The starting design is an 82-residue minibinder that lays its second helix across the target, a DUF4878 domain-containing protein from Chryseolinea, with its first helix and the connecting loop alongside. All structures and binding effects described here come from computational prediction, not from measurement.

Target sequence: MRYFLQILTITTAFILFSCGSDSPEGTVKQFLKNIDNFEHDKAEACITENYRESLDNVKKASAGWSESKKETYKKVAKPYNILLKEKTDSTASVFVGLDTDGGMPMRTMFLLKKRNGRWLIDKSEEQF

Starting binder sequence: MREQLEKFLAYLESLPDPNAEFFKDGRGERFKFMIEQYLTQLSGGDESIASRYVRRLEEAAAEGKPVRSRQALIDVIREALA

In silico complex, binder last:
């Protein structure tokens, strides 16, 4: 019984720290990977409560997609350009653009906060 | 929401080479769902603009026509703002 309880506790703690990284860009990379694989529970671990509504909008955008459509989407390599723009001890901004031959159809600045030694996405702003 | 779409359209219209596509190698069809998802997010969850975008690209592909992903994006945003 104690081994089960201790193992479950360790596993739960590990899952809770599966996202949020030593670097702000590492957190953004993991968030995008989780979103792009429709692993929304894992994506939720990358964010603060302030970003919950934005994540809910992302979830809604693909909620009606068939499994075939999701599989097609997952197979497409995404040419993200991810650049750290600003970093303090407790805040950061990370730019993400979708690099193409003819411009960037996605351009987003992620704003992050450091909490308990981990970088978490707190807000985003479109960069047009 | 309207303001964000206006800024996005202005950005897209400012891009050089108005006949260029996002992907020269024909990958534009494969990326349509990324742009769909992004348009839906920009629209606060409203899928109407994104649905028109995807439909244009799928119709072009089904007819064996060039898939003009960048121009289609500009066109659907212009129509939504008109």
């Amino acid at each position: 019984m104690r081994y089960f309880l201790q193992i479950l506790t360790i596993t739960t703690a590990f899952i809770l720290f599966s996202c949020g990284s030593d670097s702000p860009e590492g957190t953004v990379k993991q968030f995008l990977k989780n979103i792009d694989n429709f692993e929304h529970d894992k994506a939720e671990a990358c964010i603060t409560e302030n970003y919950r509504e934005s994540l809910d909008n992302v979830k809604k955008a693909s909620a009606g997609w068939s499994e075939s459509k999701k599989e097609t989407y997952k197979k497409v390599a995404k040419p993200y350009n991810i650049l750290l723009k600003e970093k303090t001890d407790s805040t950061a901004s990370v730019f993400v653009g979708l690099d193409t031959d003819g411009g960037m159809p996605m351009r987003t600045m992620f704003l992050l906060k450091k909490r308990n030694g981990r970088w978490l996405i707190d807000k985003s702003e479109e960069q047009f | 929401m309207r303001e964000q779409l206006e800024k996005f359209l202005a950005y897209l219209e400012s891009l050089p080479d108005p006949n260029a596509e996002f992907f020269k190698d024909g990958r534009g069809e494969r990326f349509k769902f990324m742009i769909e998802q992004y348009l839906t997010q920009l629209s606060g969850g409203d899928e109407s603009i994104a649905s028109r975008y995807v439909r244009r690209l799928e119709e072009a592909a089904a007819e064996g026509k060039p898939v003009r992903s960048r121009q289609a994006l500009i066109d659907v945003i212009r129509e939504a703002l008109a």

On the binder's second helix, F33, M34 and Q37 meet an aromatic patch formed by target W65, Y73 and Y80. Binder F8, Y11, Y38 and L42 gather around target F128, while the binder loop at E21 to K24 runs along the target's T100 to G102 loop, making backbone hydrogen bonds. Each variant is made from the best design so far, the incumbent, and compared with it. Replacements always refer to the binder.

What does Y38E do on the second helix? The variant is predicted to bind about as well as the starting design, which remains the incumbent. The tyrosine rests against target P105, M106, E126 and F128 and hydrogen-bonds to E126. Glutamate gives this up and puts a negative charge near that same acidic residue. Both changes would ordinarily be unfavorable, so the contacts do not explain the even result.

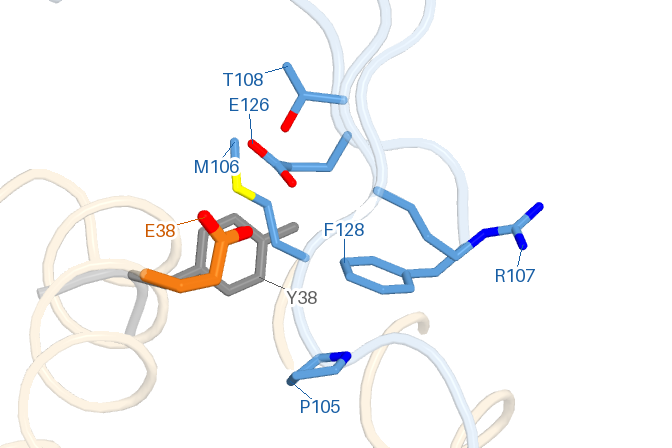
Y38E near target P105, M106, E126 and F128, with the old side chain in gray, the new one in orange and target residues in blue. Only one of the repeated predictions is pictured each time, with dashes for its possible hydrogen bonds; the text counts only contacts that most of the models share.

How does Q4E, near the start of the first helix, compare? Predicted binding is essentially unchanged, and the replacement is not kept. Glutamine and glutamate alike only graze target E126 and F128, so the position is probably too peripheral for the added charge to matter.

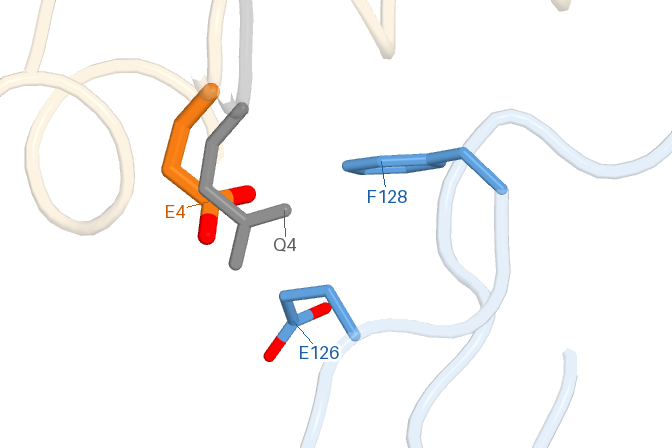
Q4E beside target E126 and F128.

What follows from adding a hydroxyl to a loop residue with F22Y? The variant is a much poorer predicted binder. The phenylalanine lies against target T100, G102 and P105, and its backbone hydrogen-bonds to the target loop. Tyrosine keeps no stable contact, and its neighbors E21 and K24 lose their backbone bonds to target G102 and D101. The ring seems to occupy a site with little tolerance for a polar tip, and dislodging it may loosen the whole loop.

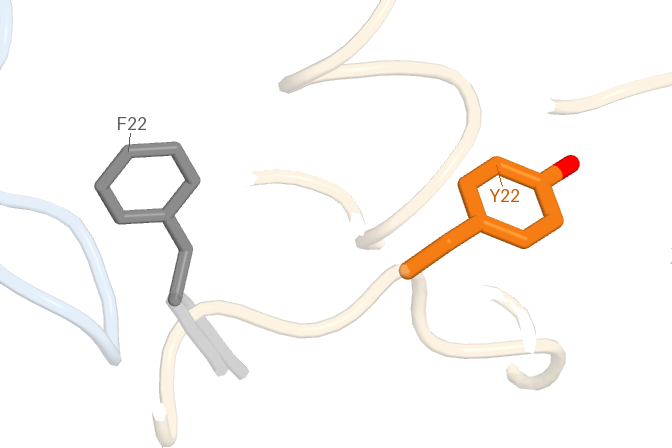
F22Y, with the old binder laid onto the new pose and no target residue close enough to be drawn.

What happens when K7P, E21D and F23N are made together? The combination is expected to enhance affinity, and it becomes the incumbent. On the first helix, proline touches target F128 as lysine did. In the loop, aspartate preserves the backbone bond to target G102, while asparagine gives up the phenylalanine's contact with target T100 and only brushes D101. Binder F31 now reaches T100 and leaves V76. Aspartate and asparagine often suit turns and may help shape this loop, but the contacts show no clear source of the gain, and no single replacement can be credited.

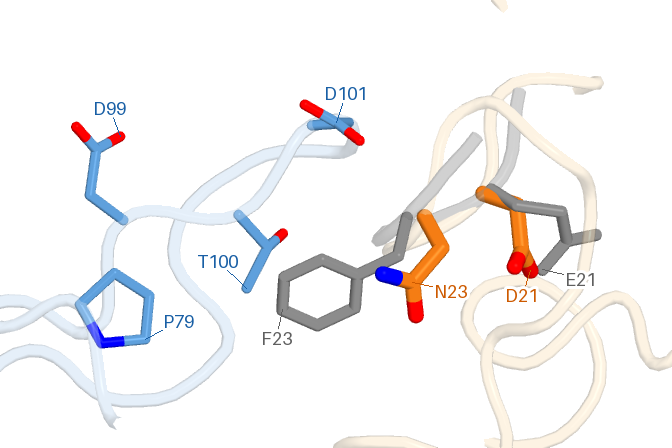
E21D and F23N with target P79, D99, T100 and D101.

How does the second helix respond to Q41I? This variant is a better predicted binder and takes over as the incumbent, carrying the previous three replacements with it. Glutamine touches target V58, whereas isoleucine covers both V58 and A61. These are small nonpolar side chains on a target helix, so a branched hydrocarbon plausibly suits them better than an amide. Elsewhere, binder R70 settles against target G102.

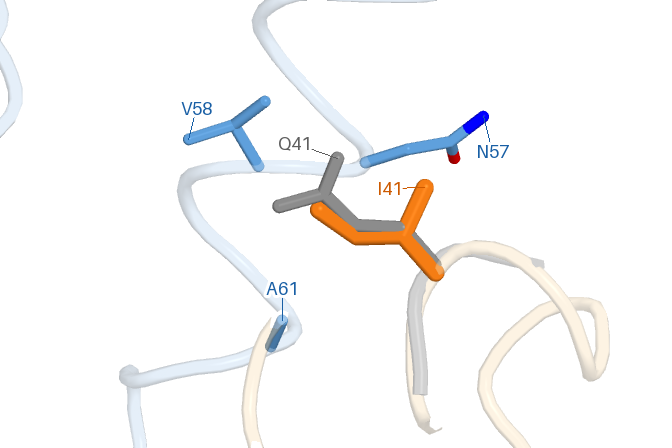
Q41I facing target N57, V58 and A61.

What about a larger side chain just after the first helix, with L15F? It is expected to reduce affinity sharply and is set aside. The leucine barely reaches target G102 and G103, while phenylalanine sits against G103, and binder R27 gains a salt bridge to target D101. However, binder F8 leaves target P105, and Y11 loses both its contact with R107 and its hydrogen bond to the M104 backbone. The added bulk probably pushes the first helix out of its seat.

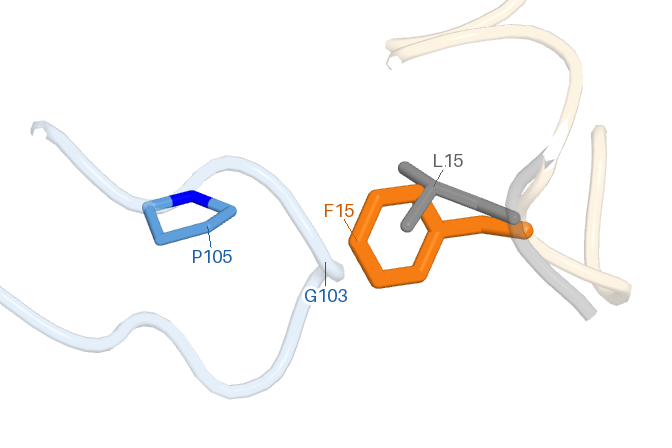
L15F near target G103 and P105, with the old binder laid onto the new pose.

What is the combined effect of F8W, Y11F and I35V? The variant is predicted to bind far worse. Tryptophan at position 8 trades target P105 for M104, phenylalanine at position 11 cannot hydrogen-bond to the M104 backbone, and the shorter valine on the second helix no longer reaches P105. The binder shifts, and D21 and F22 lose their backbone bonds to the target loop. Reshaping the cluster around target P105 may be the cause, though the three effects cannot be separated.

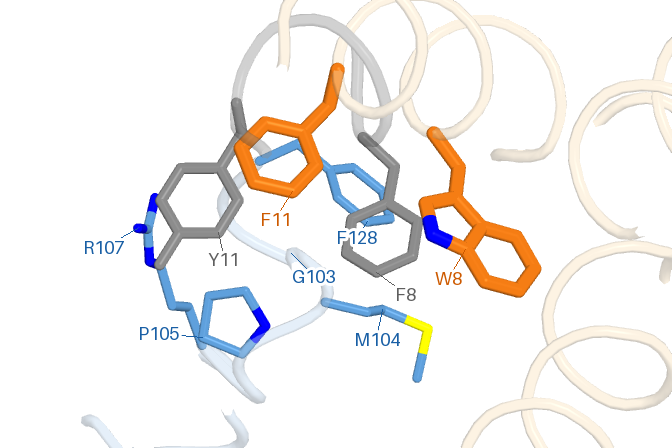
Y11F and F8W with target G103, M104, P105, R107 and F128.

How does the design fare with L42R, at the far end of the second helix's contact face? It is a far poorer predicted binder. Leucine lies against target F128, whereas arginine forms a salt bridge with E126 instead. The binder moves, with F8 losing target P105 and Y11 losing R107 and its bond to M104. A charge pair at the surface, where water competes for both partners, apparently cannot make up for the lost nonpolar packing and the displaced first helix.

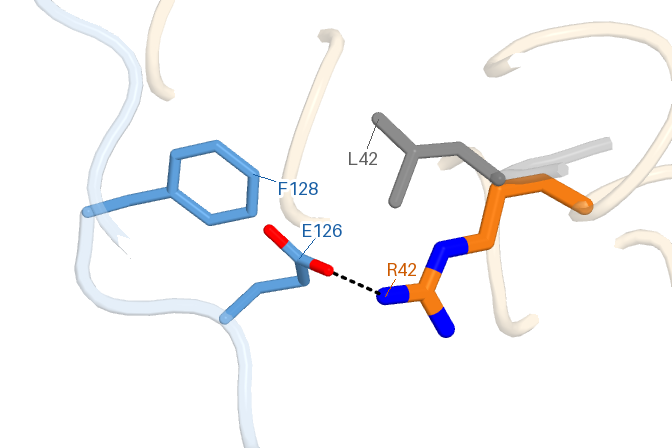
L42R beside target E126 and F128.

What do Y11F, K24R and Q37V do as a set? They are expected to reduce affinity greatly. Position 11 keeps its packing but again lacks the hydrogen bond to target M104. Arginine at position 24 forms a salt bridge with target D101, but the backbone bond there is gone. Valine at position 37 touches target A61 and W65 and cannot bond to Y73. Binder F22 also loses part of its hold on the target loop. Each replacement sacrifices a hydrogen bond, so any of them could contribute.

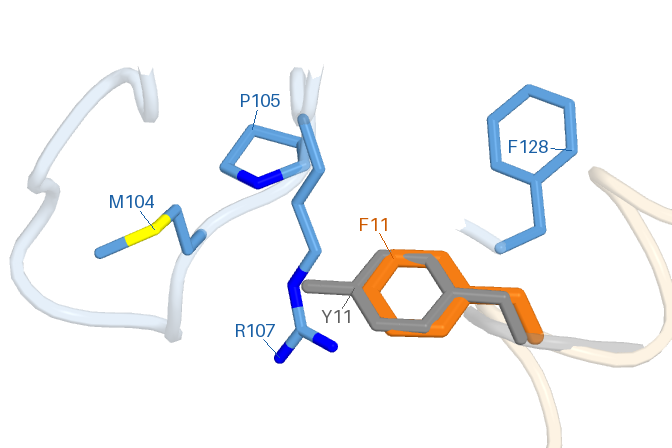
Y11F with target M104, P105, R107 and F128.

Where do R30I, F33V and M34Y lead, around the start of the second helix? Predicted binding is much worse. Isoleucine touches target V76 but loses the arginine's hydrogen bond to the A77 backbone. Valine keeps target W65 and Y73 without reaching K69 and T72 as phenylalanine does. Tyrosine keeps target Y73, K78 and L98 but misses Y80 and M106, which the flexible methionine reaches. Binder F22 and K24 also lose their backbone bonds to target D101. Poorer filling of the aromatic patch is a plausible cause, although no replacement is isolated.

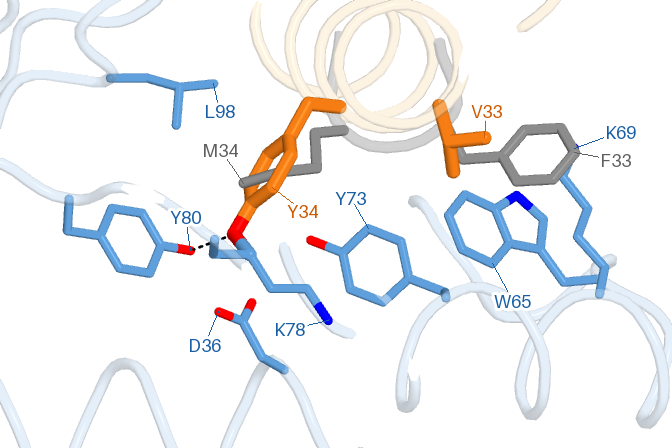
M34Y and F33V among target W65, K69, Y73, K78, Y80 and L98.

What comes of combining P7V, F22Y and L42E? The variant is predicted to bind much worse than the incumbent. Valine scarcely reaches target F128, tyrosine again abandons the phenylalanine's site, and glutamate finds no lasting partner where leucine met F128. The binder shifts, and F8 and Y11 lose contacts. F22Y is damaging alone in the starting design and could account for much of this, while position 42 once more loses its packing when charged.

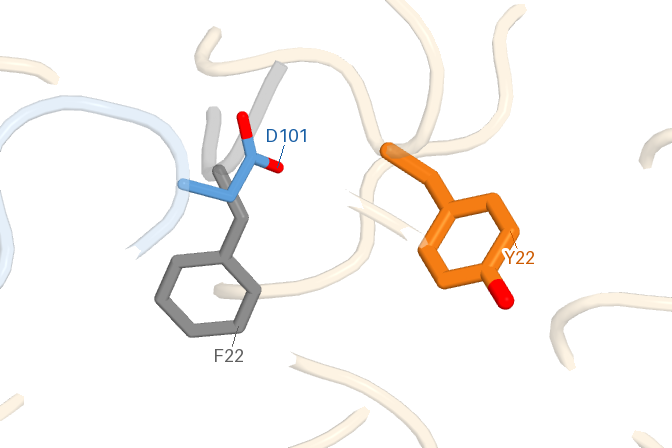
F22Y near target D101, with the old binder laid onto the new pose.

What does Q37I do by itself, in the middle of the second helix? It is expected to reduce affinity substantially. Glutamine lies against target W65 and hydrogen-bonds to Y73. Isoleucine touches target A61, W65 and Y73 but cannot make that bond, and binder R30 loses its bond to target A77. Unlike position 41, this site appears to need a polar partner for the tyrosine hydroxyl, which would also fit the variant containing Q37V.

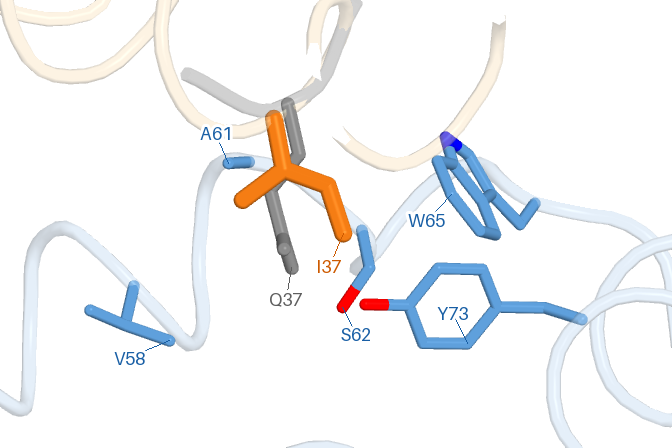
Q37I with target V58, A61, S62, W65 and Y73.

How do F22H, I35Y and Q37L perform together? They make a much poorer predicted binder. Histidine leaves the phenylalanine's site and only skims target D101. Tyrosine at position 35 trades packing on target P105 for hydrogen bonds to T100 and the M104 backbone, while binder Y11 loses its own bond to M104 and D21 its bond to G102. Leucine spreads over target A61, S62, W65 and Y73 without a hydrogen bond. The result agrees with the earlier changes at positions 22 and 37, so it says little about I35Y alone.

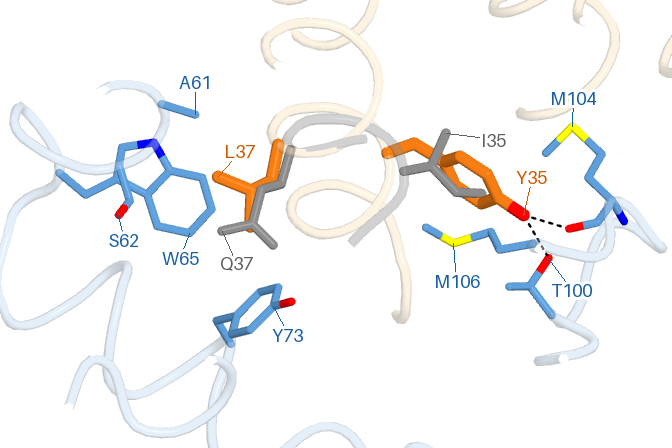
Q37L and I35Y with target A61, S62, W65, Y73, T100, M104 and M106.

What is the effect of P7D, F31P and R70K? The variant is predicted to bind far worse. Aspartate still touches target F128. Proline in the loop loses the phenylalanine's contacts with target P79, L98 and T100, and lysine on the fourth helix loses the arginine's hold on the G102 backbone. Binder D21 and F22 lose backbone bonds too. F31 and R70 may both brace the pairing of the two loops, but their shares cannot be told apart.

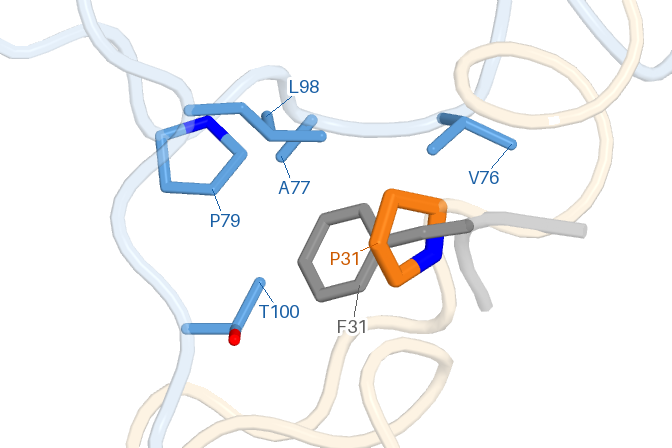
F31P with target V76, A77, P79, L98 and T100.

What happens when Y38F removes a hydroxyl from the second helix? A large drop in affinity is predicted. The ring still meets target M106, E126 and F128, but the hydrogen bond to E126 disappears. Farther off, binder P7 leaves F128, and F22 and K24 lose their backbone bonds to target D101. The missing hydroxyl cannot be the whole explanation, since Y38E also loses that bond and is tolerated in the starting design. The position's role may depend on the surrounding design, and the contacts do not settle it.

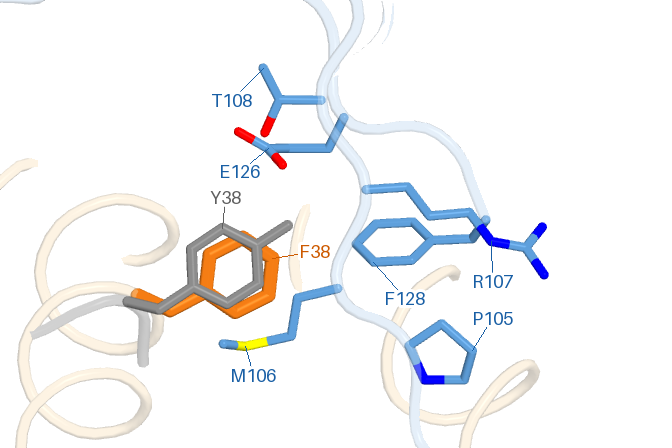
Y38F near target P105, M106, E126 and F128.

And what does adding a hydroxyl with F31Y do? Expected affinity stays about the same, and the incumbent stands. Tyrosine keeps the contacts with target P79, L98 and T100 and adds V76, while binder R30 loses its bond to A77. This site seems to have room for the hydroxyl without rewarding it.

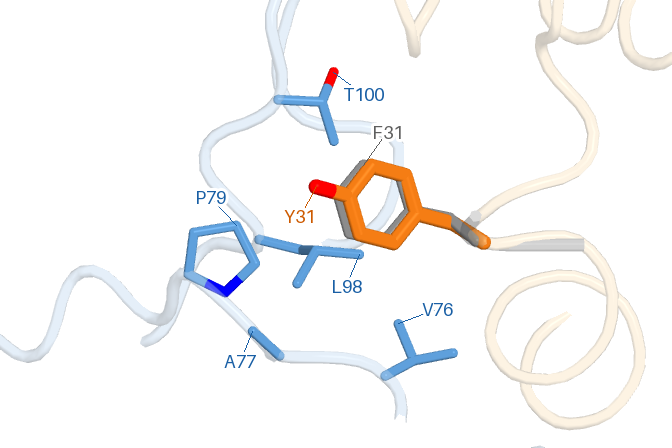
F31Y with target V76, A77, P79, L98 and T100.

The best design overall carries K7P, E21D, F23N and Q41I. It is a far better predicted binder than the starting design, and its interface is modelled with confidence.

Final binder sequence: MREQLEPFLAYLESLPDPNADFNKDGRGERFKFMIEQYLTILSGGDESIASRYVRRLEEAAAEGKPVRSRQALIDVIREALA

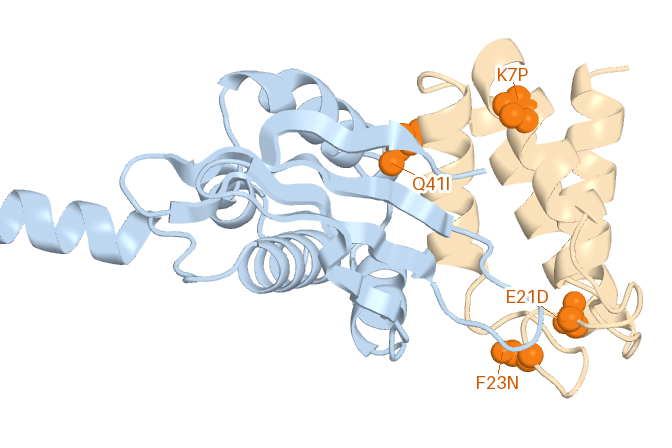
The final complex, with the target in pale blue, the binder in pale orange and the side chains that differ from the start as orange spheres.

Against this target, the predictions favor a helix that is nonpolar in most of its contacts but polar at chosen points. Binder position 41 benefits from isoleucine against target V58 and A61, position 42 favors leucine over a charge beside F128, and position 37 favors a glutamine that can bond to Y73. Tyrosine is the safer choice at position 38, for reasons that remain uncertain. In the loop, phenylalanine at position 22 appears to secure the backbone pairing with target D101 and G102, and position 31 accepts either phenylalanine or tyrosine.

The predictions also favor keeping binder F8, Y11, F33, M34, I35 and R70, and adopting P7, D21 and N23, though that evidence comes only from combined replacements. They argue against extra bulk at position 15, polar rings at position 22, purely hydrophobic side chains at position 37, and new salt bridges or packing gained at the cost of hydrogen bonds to the backbone of the target's D101 to M104 loop.